Side chains at the interface of a minibinder and a Pseudomonas DUF6957 protein

The target, a DUF6957 domain-containing protein from Pseudomonas: MSESNPLAQMANFLYGAGTPTAGLNLNPEEASREAQRRYPHKQYCLVTQWMLVDLLVADPALWAVEHPGKVPRLVLAHNIVFDSAGRFPPGYWVRSTFQVSYAEEGFFETGNTVYALLGEGCSKTEALEVVFSLY

The starting design, a minibinder of 69 residues: SKEDERLLAEAERVYEETVEKVKGVDPGEYRRIIDENKATQEELASKVKSKEIREMVFALAVMKLTLII

Predicted complex (target, then binder):
């Protein structure tokens, strides 16, 4: 089961264990109100079974110059509870773009969307190239 | 097992066809094609006995086919 099997490597990333990480202890209605209160001009997406992924980049200084205002981190979630913009039905997987900000152990902001990370999820570190082979 | 290997090979074939089908299509057609692949991969995965192979089949429902926002 070597690193020469890209599909196995991807499956291990998606379904392998991560570090347990607390998210928001809010029900969907509470999380929606709080997302709207904090980010009144941005769409929000409530997710469960989420992963915070720290991306390993070859040259962090160069990456930062190329992506001003961003952090090489994203959310990948197995389940959308609600998307305020109606972009996905509930039950779909979603991947965010790069982090703009992260607040209060569960509001993950990107350029277009705030992800409300409901309940417990996990944290992982993975090479950018592996994660981006999903897309 | 031999059956698990056949199921994985079928899942890979369906995935590769789906990747080609979604190139250049409009958003409505893209969504339909993704949904068909997801359903097929879930059906195949339900028949797989090995956890490792089942997870590989599930990854083919997601890999290169998840929308980004």
């Amino acid at each position: 089961m070597s690193e020469s099997n890209p599909l196995a490597q991807m499956a291990n990333f998606l379904y392998g264990a991560g570090t347990p990480t607390a998210g928001l202890n809010l029900n969907p209605e509470e999380a929606s109100r709080e997302a709207q209160r904090r980010y009144p001009h941005k769409q929000y997406c409530l997710v469960t079974q989420w992963m915070l992924v720290d991306l390993l980049v070859a040259d962090p200084a160069l990456w930062a110059v190329e992506h001003p205002g961003k952090v090489p981190r994203l959310v990948l979630a197995h389940n959308i509870v609600f998307d305020s913009a109606g972009r996905f039905p509930p039950g779909y997987w979603v991947r965010s773009t790069f982090q703009v900000s992260y607040a209060e152990e569960g509001f993950f902001e990107t350029g277009n969307t705030v992800y409300a990370l409901l309940g417990e999820g996990c944290s992982k570190t993975e090479a950018l190239e592996v994660v981006f082979s999903l897309y | 097992s031999k059956e698990d290997e056949r199921l994985l090979a079928e899942a890979e074939r369906v995935y590769e066809e789906t990747v080609e089908k979604v190139k250049g299509v409009d958003p409505g057609e893209y969504r339909r094609i993704i949904d068909e692949n997801k359903a097929t991969q879930e059906e195949l995965a339900s028949k797989v006995k090995s956890k490792e192979i089942r997870e590989m089949v599930f990854a083919l429902a997601v890999m290169k086919l998840t929308l980004i926002i």

The site combined a helical face of the target, carrying Leu7, Ala8, Ala11, Leu14 and Tyr15, with loops and a strand from Arg87 to Thr97 and the chain's end at Leu134 and Tyr135. The binder laid its third helix on the helical face, reached the loops with its second helix, and ran its tail beside the strand. Nothing here was measured; all structures and outcomes were predicted. Each design was made from, and compared with, the best so far, called the incumbent.

The first design, P27K/L67P, improved predicted affinity and became the incumbent. In the binder's tail, Pro67 kept leucine's contact with target Phe88 and added a backbone hydrogen bond to target Arg95. In the second helix, Lys27 grazed target Gly86 and Arg87, where proline had made no lasting contact. Binder Tyr30 and Arg31 also settled against target Phe88, and binder Met63 against target Met10. This design alone could not apportion the credit.

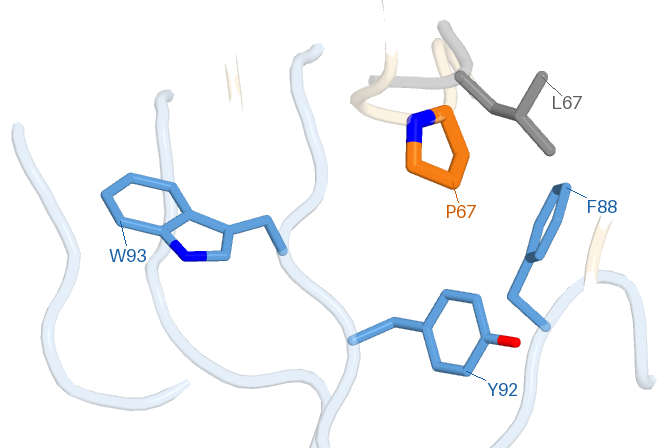
The L67P mutation, with the old side chain in gray, the new one in orange, and target Phe88, Tyr92 and Trp93 in blue. Dashes in these pictures mark polar contacts in a single prediction; a bond that most other predictions lack is treated as absent in the text.

When L65F was introduced, the computed verdict for binding was improvement, and the mutation was kept. Neither leucine nor phenylalanine at this tail position held a steady contact with the target, and some contacts elsewhere lapsed, including binder Val62 with target Leu14. The contacts did not explain the gain.

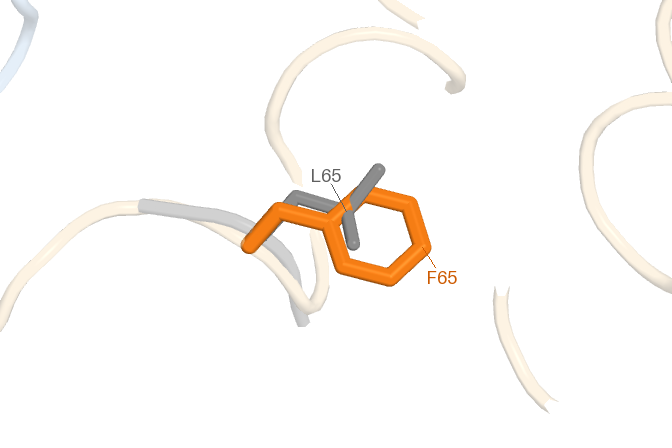
The L65F mutation, with no target residue near enough to be drawn.

The P67M variant was predicted to bind less strongly and was dropped. Methionine preserved both the packing against target Phe88 and the backbone hydrogen bond to target Arg95. The difference may therefore have lain in the backbone itself, which proline's ring can hold in a shape suited to binding.

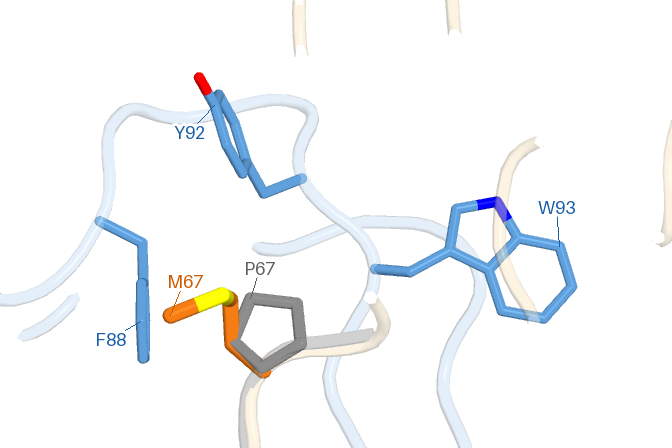
The P67M mutation beside target Phe88, Tyr92 and Trp93.

The mutation I69N weakened predicted affinity, so the incumbent stood. Ile69, the binder's last residue, had nestled among target Cys45, Arg87, Phe88, Val94 and Tyr115, with hydrogen bonds from its backbone to Arg95 and Tyr115. Asparagine only brushed target Arg87, Thr97 and the loop around Asn112. A polar amide was probably a poor occupant for this largely hydrophobic niche.

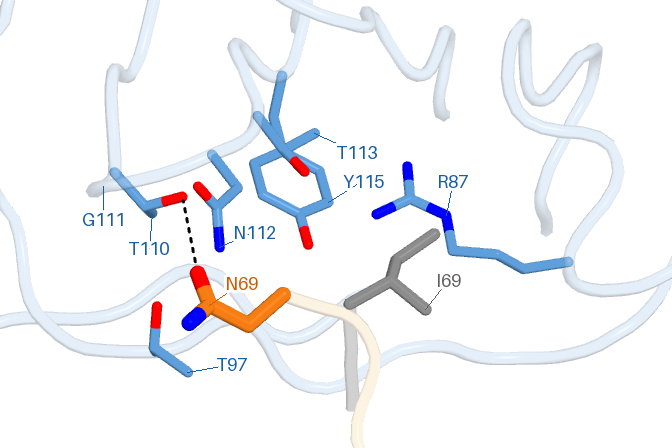
The I69N mutation among target Arg87, Thr97, Asn112, Thr113 and Tyr115.

With I68T, the modelled verdict was essentially no change, and isoleucine stayed. Binder Ile68 had rested against target Arg95, whereas threonine hydrogen-bonded to it, and binder Pro67 gained contact with target Trp93. Arginine offers both a hydrocarbon stem and polar groups, which may be why either partner served.

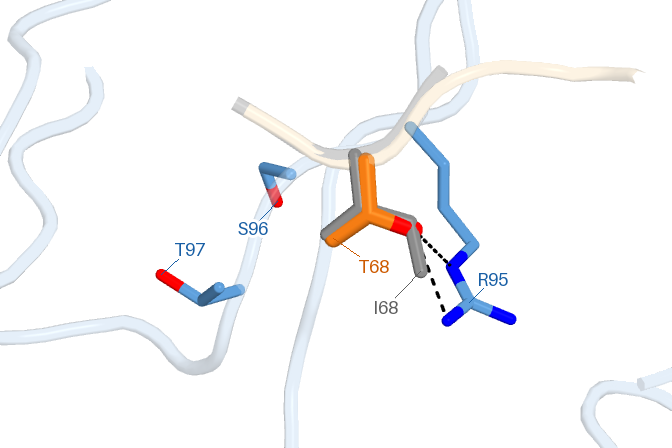
The I68T mutation beside target Arg95, Ser96 and Thr97.

The D35E/K64L variant was expected to bind less strongly and was set aside. In the second helix, Asp35 had hydrogen-bonded to target Tyr92, which the longer glutamate scarcely touched. In the tail, Leu64 lay against target Tyr135 more fully than lysine had, and new contacts appeared elsewhere, including binder Phe65 with target Tyr92. The lost hydrogen bond was a plausible cost, but neither mutation was tested alone.

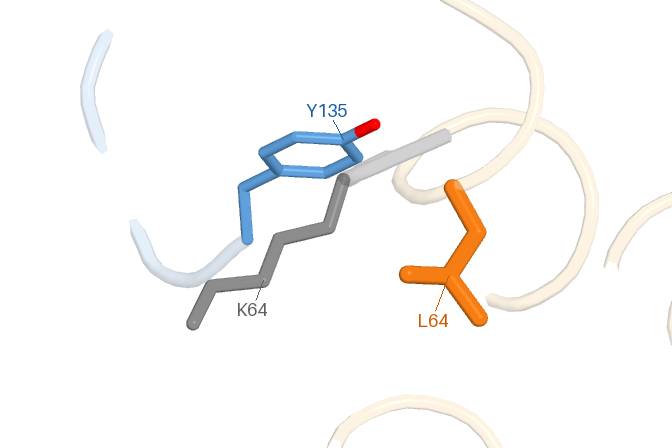
The K64L mutation beside target Tyr135, with the old binder laid onto the new pose.

The reversion P67L lowered predicted affinity, and proline remained. Leu67 touched target Tyr92 as well as Phe88, and its backbone bonded to target Trp93 as well as Arg95. Binder Ile69 also gained a backbone bond to target Thr97. That a richer set of contacts fared worse suggested, as methionine had, that proline's rigidity mattered, and that it had contributed to the first design's gain.

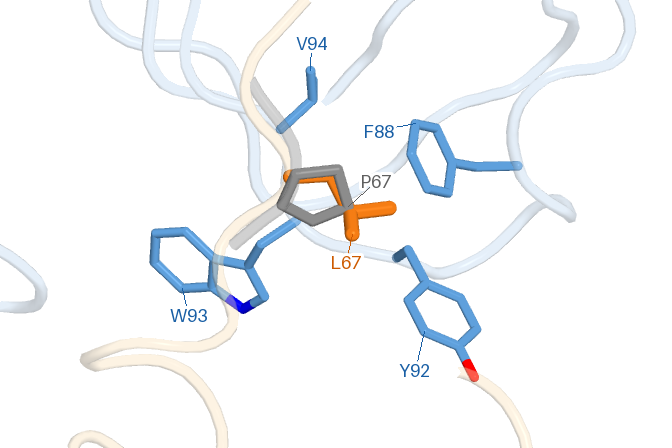
The P67L mutation with target Phe88, Tyr92, Trp93 and Val94.

When E55L was introduced, the predicted verdict was improvement, giving a new incumbent. Both side chains lay against target Tyr15 from the binder's third helix, so the partner stayed while the chemistry changed. Leucine probably suited the aromatic ring better, since it can be shielded from water without the cost of desolvating a charge.

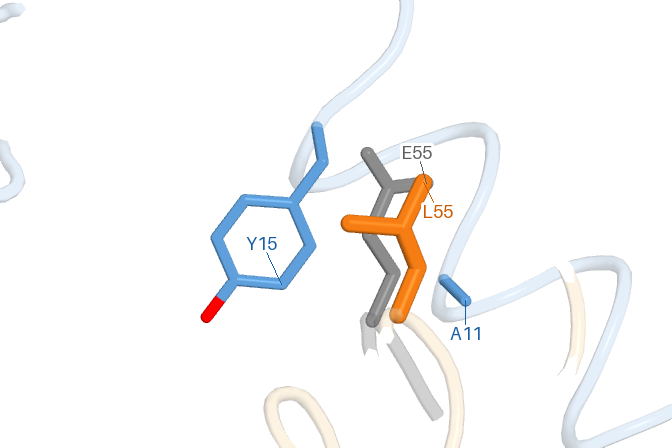
The E55L mutation beside target Ala11 and Tyr15.

The R31F variant was computed to bind about as strongly and was not kept. From the second helix, Phe31 covered target Phe88, Pro89 and Tyr92 as arginine had, but lost the hydrogen bond to the backbone of target Arg87. Added packing, of binder Pro67 on target Trp93 and binder Ile69 on target Phe88, may have offset that loss.

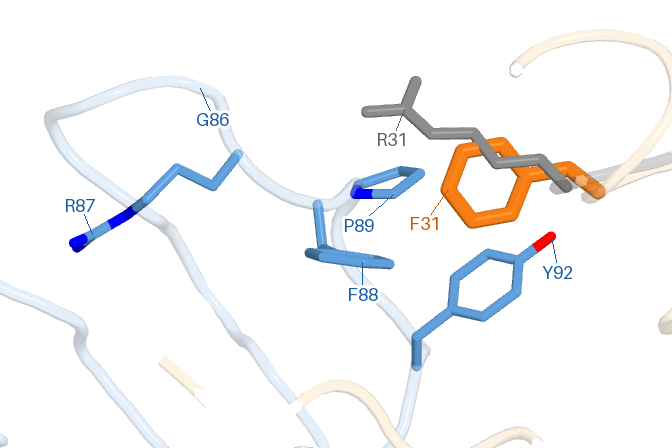
The R31F mutation with target Gly86, Arg87, Phe88, Pro89 and Tyr92.

The mutation K64R left predicted affinity much as it was, and lysine stayed. Binder Arg64 retained the backbone hydrogen bond to target Leu134 and also leaned on target Tyr135. A bond between backbones needs no particular side chain, which could explain why this conservative exchange mattered little.

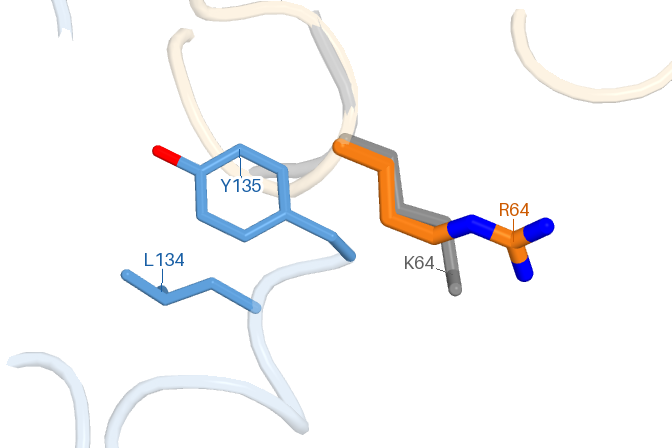
The K64R mutation beside target Leu134 and Tyr135.

For E52K/K64R, the computed verdict was no appreciable change, and neither mutation was carried forward. In the third helix, Glu52 had only skimmed target Ala8, whereas Lys52 formed a salt bridge with target Glu3. Binder Arg64 kept its backbone bond to target Leu134 and packed against that residue. Exposed salt bridges often yield little because water competes for both charges, and that may have applied here.

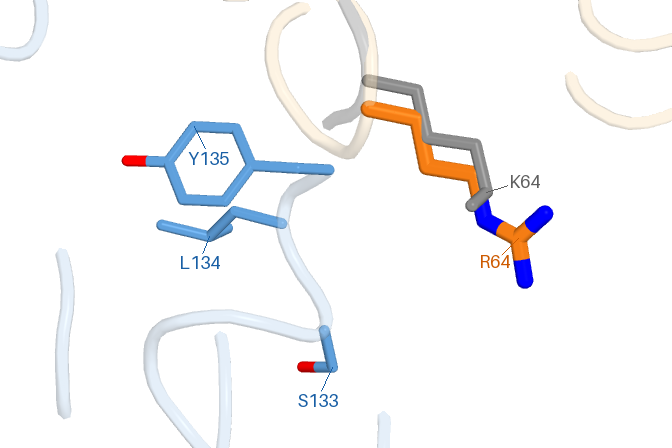
The K64R mutation with target Ser133, Leu134 and Tyr135.

The M56R/T66S variant was predicted to bind far less strongly and was rejected. In the third helix, Arg56 still met target Leu7 and Ala8, but brought a charge to a nonpolar patch. In the tail, Thr66 had contacted target Trp93, Val94, Arg95 and Tyr135, while serine, lacking the methyl group, kept only Tyr135. Either change could have caused the large loss, which new contacts elsewhere did not prevent.

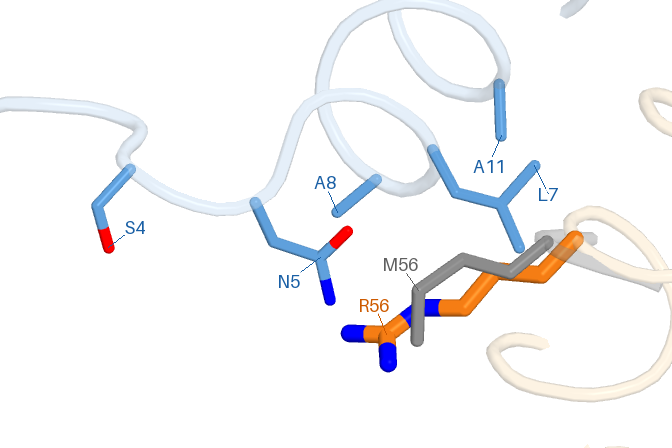
The M56R mutation with target Ser4, Asn5, Leu7, Ala8 and Ala11.

The pair I34T/F58K improved predicted affinity, and both mutations entered the incumbent. In the second helix, Thr34 gave up isoleucine's contact with target Tyr92. In the third, Lys58 lay along target Tyr15 as phenylalanine had and added a backbone hydrogen bond with it. Binder Ile69 also gained packing on target Phe88 and a backbone bond to target Thr97. Lysine's long stem and polar tip may have suited this spot, although its share of the gain was not isolated.

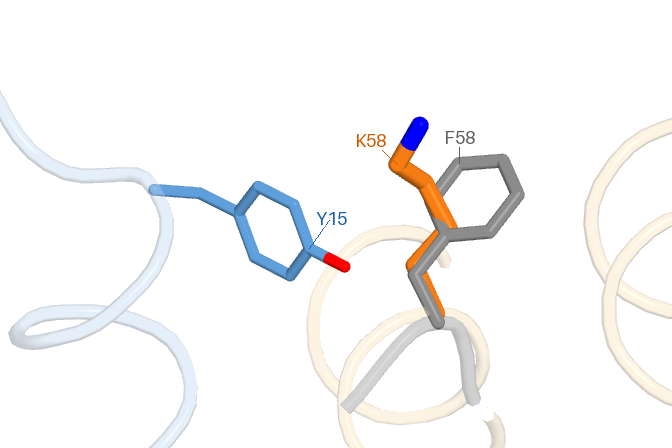
The F58K mutation beside target Tyr15.

When D35N/A59M was introduced, the modelled verdict was severe impairment, and the incumbent stood. The binder could not be placed on the target with confidence, so no new contacts could be read. Previously, binder Asp35 had bonded to target Tyr92, and binder Ala59 had sat against target Ala11. Methionine may have been too bulky for that close meeting of helices, but the loss of aspartate could also have contributed.

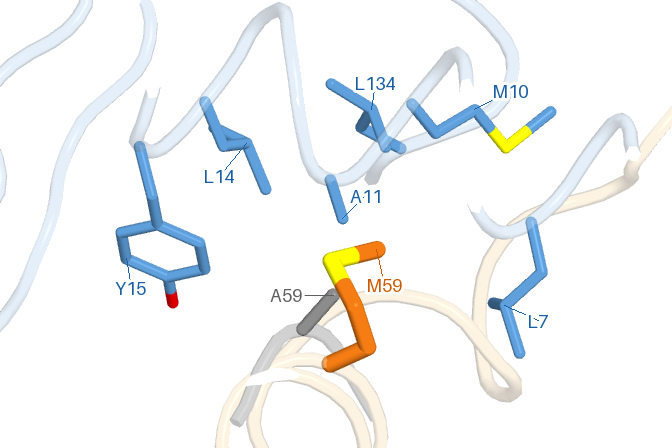
The A59M mutation with target Leu7, Met10, Ala11, Leu14, Tyr15 and Leu134.

The K38R variant was expected to bind about as strongly and was not adopted. In the second helix, Lys38 had made glancing contact with target Gly91 and Trp93, while arginine hydrogen-bonded to the backbone of Gly91. The new bond may simply have replaced one to water.

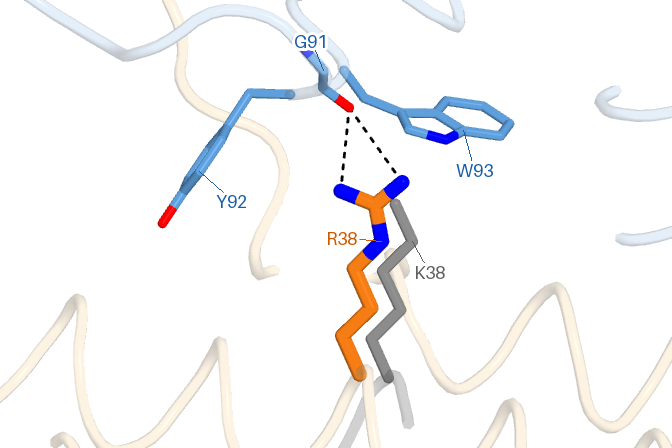
The K38R mutation beside target Gly91, Tyr92 and Trp93.

The pair K58H/P67I greatly weakened predicted affinity and was discarded. Binder His58 kept lysine's contacts with target Tyr15. Binder Ile67, like leucine before it, added packing on target Tyr92 and a backbone bond to target Trp93, while binder Ile69 lost touch with target Thr113. The result fitted the earlier preference for proline, though histidine may have shared the cost.

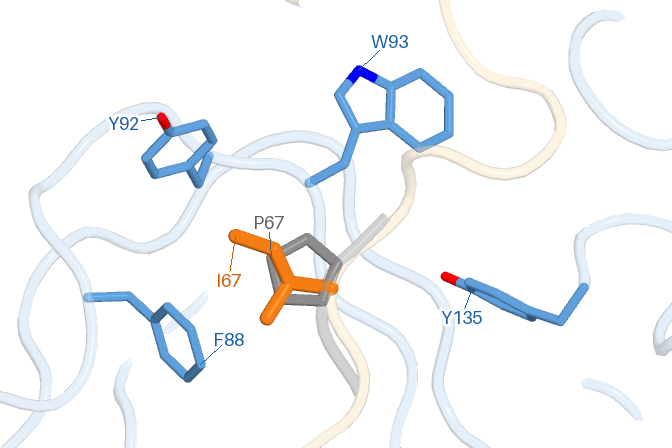
The P67I mutation with target Phe88, Tyr92, Trp93 and Tyr135.

The best design overall was therefore P27K/I34T/E55L/F58K/L65F/L67P. It ranked far above the start, and its interface was predicted with confidence.

Its sequence: SKEDERLLAEAERVYEETVEKVKGVDKGEYRRITDENKATQEELASKVKSKEIRLMVKALAVMKFTPII

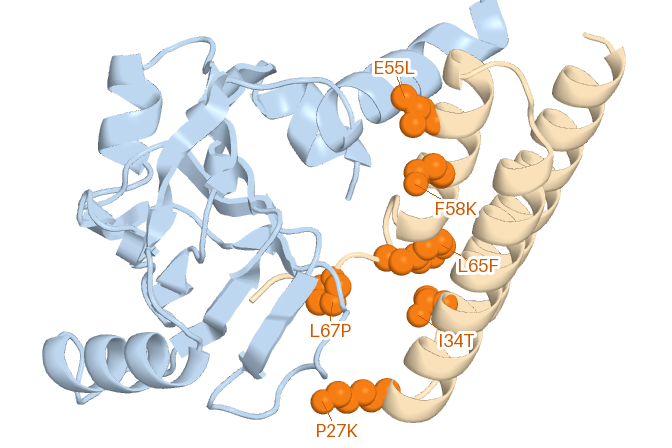
The whole final complex, with the target in pale blue, the binder in pale orange, and side chains that differ from the start as orange spheres.

Against the target's helical face, the predictions favored a mostly nonpolar third helix. Binder Leu55 was preferred to glutamate beside target Tyr15, and binder Lys58 did well there when introduced with Thr34. Binder Met56, Ala59 and Leu60 covered target Leu7, Ala8 and Ala11, while binder Val62 and Met63 met target Trp93 and Met10. A charge at 56 and bulk at 59 looked best avoided, although each was tried only in a pair. In the second helix, position 31 accepted arginine or phenylalanine against target Phe88 and Tyr92, and both designs that replaced binder Asp35 fared worse, again alongside other mutations.

In the binder's tail, the predictions favored proline at 67 over larger, more flexible residues, hydrophobic isoleucine at 69 over asparagine, and, for unclear reasons, phenylalanine at 65. Threonine was the safer choice at 66, and the tail's backbone bonded to target Arg95, Thr97 and Leu134. Extra polar contacts from binder positions 38, 52 and 68 brought no evident benefit. In these predictions, the target chiefly wanted well-fitted nonpolar side chains on its helix and a proline-bearing tail with a hydrophobic end along its strand.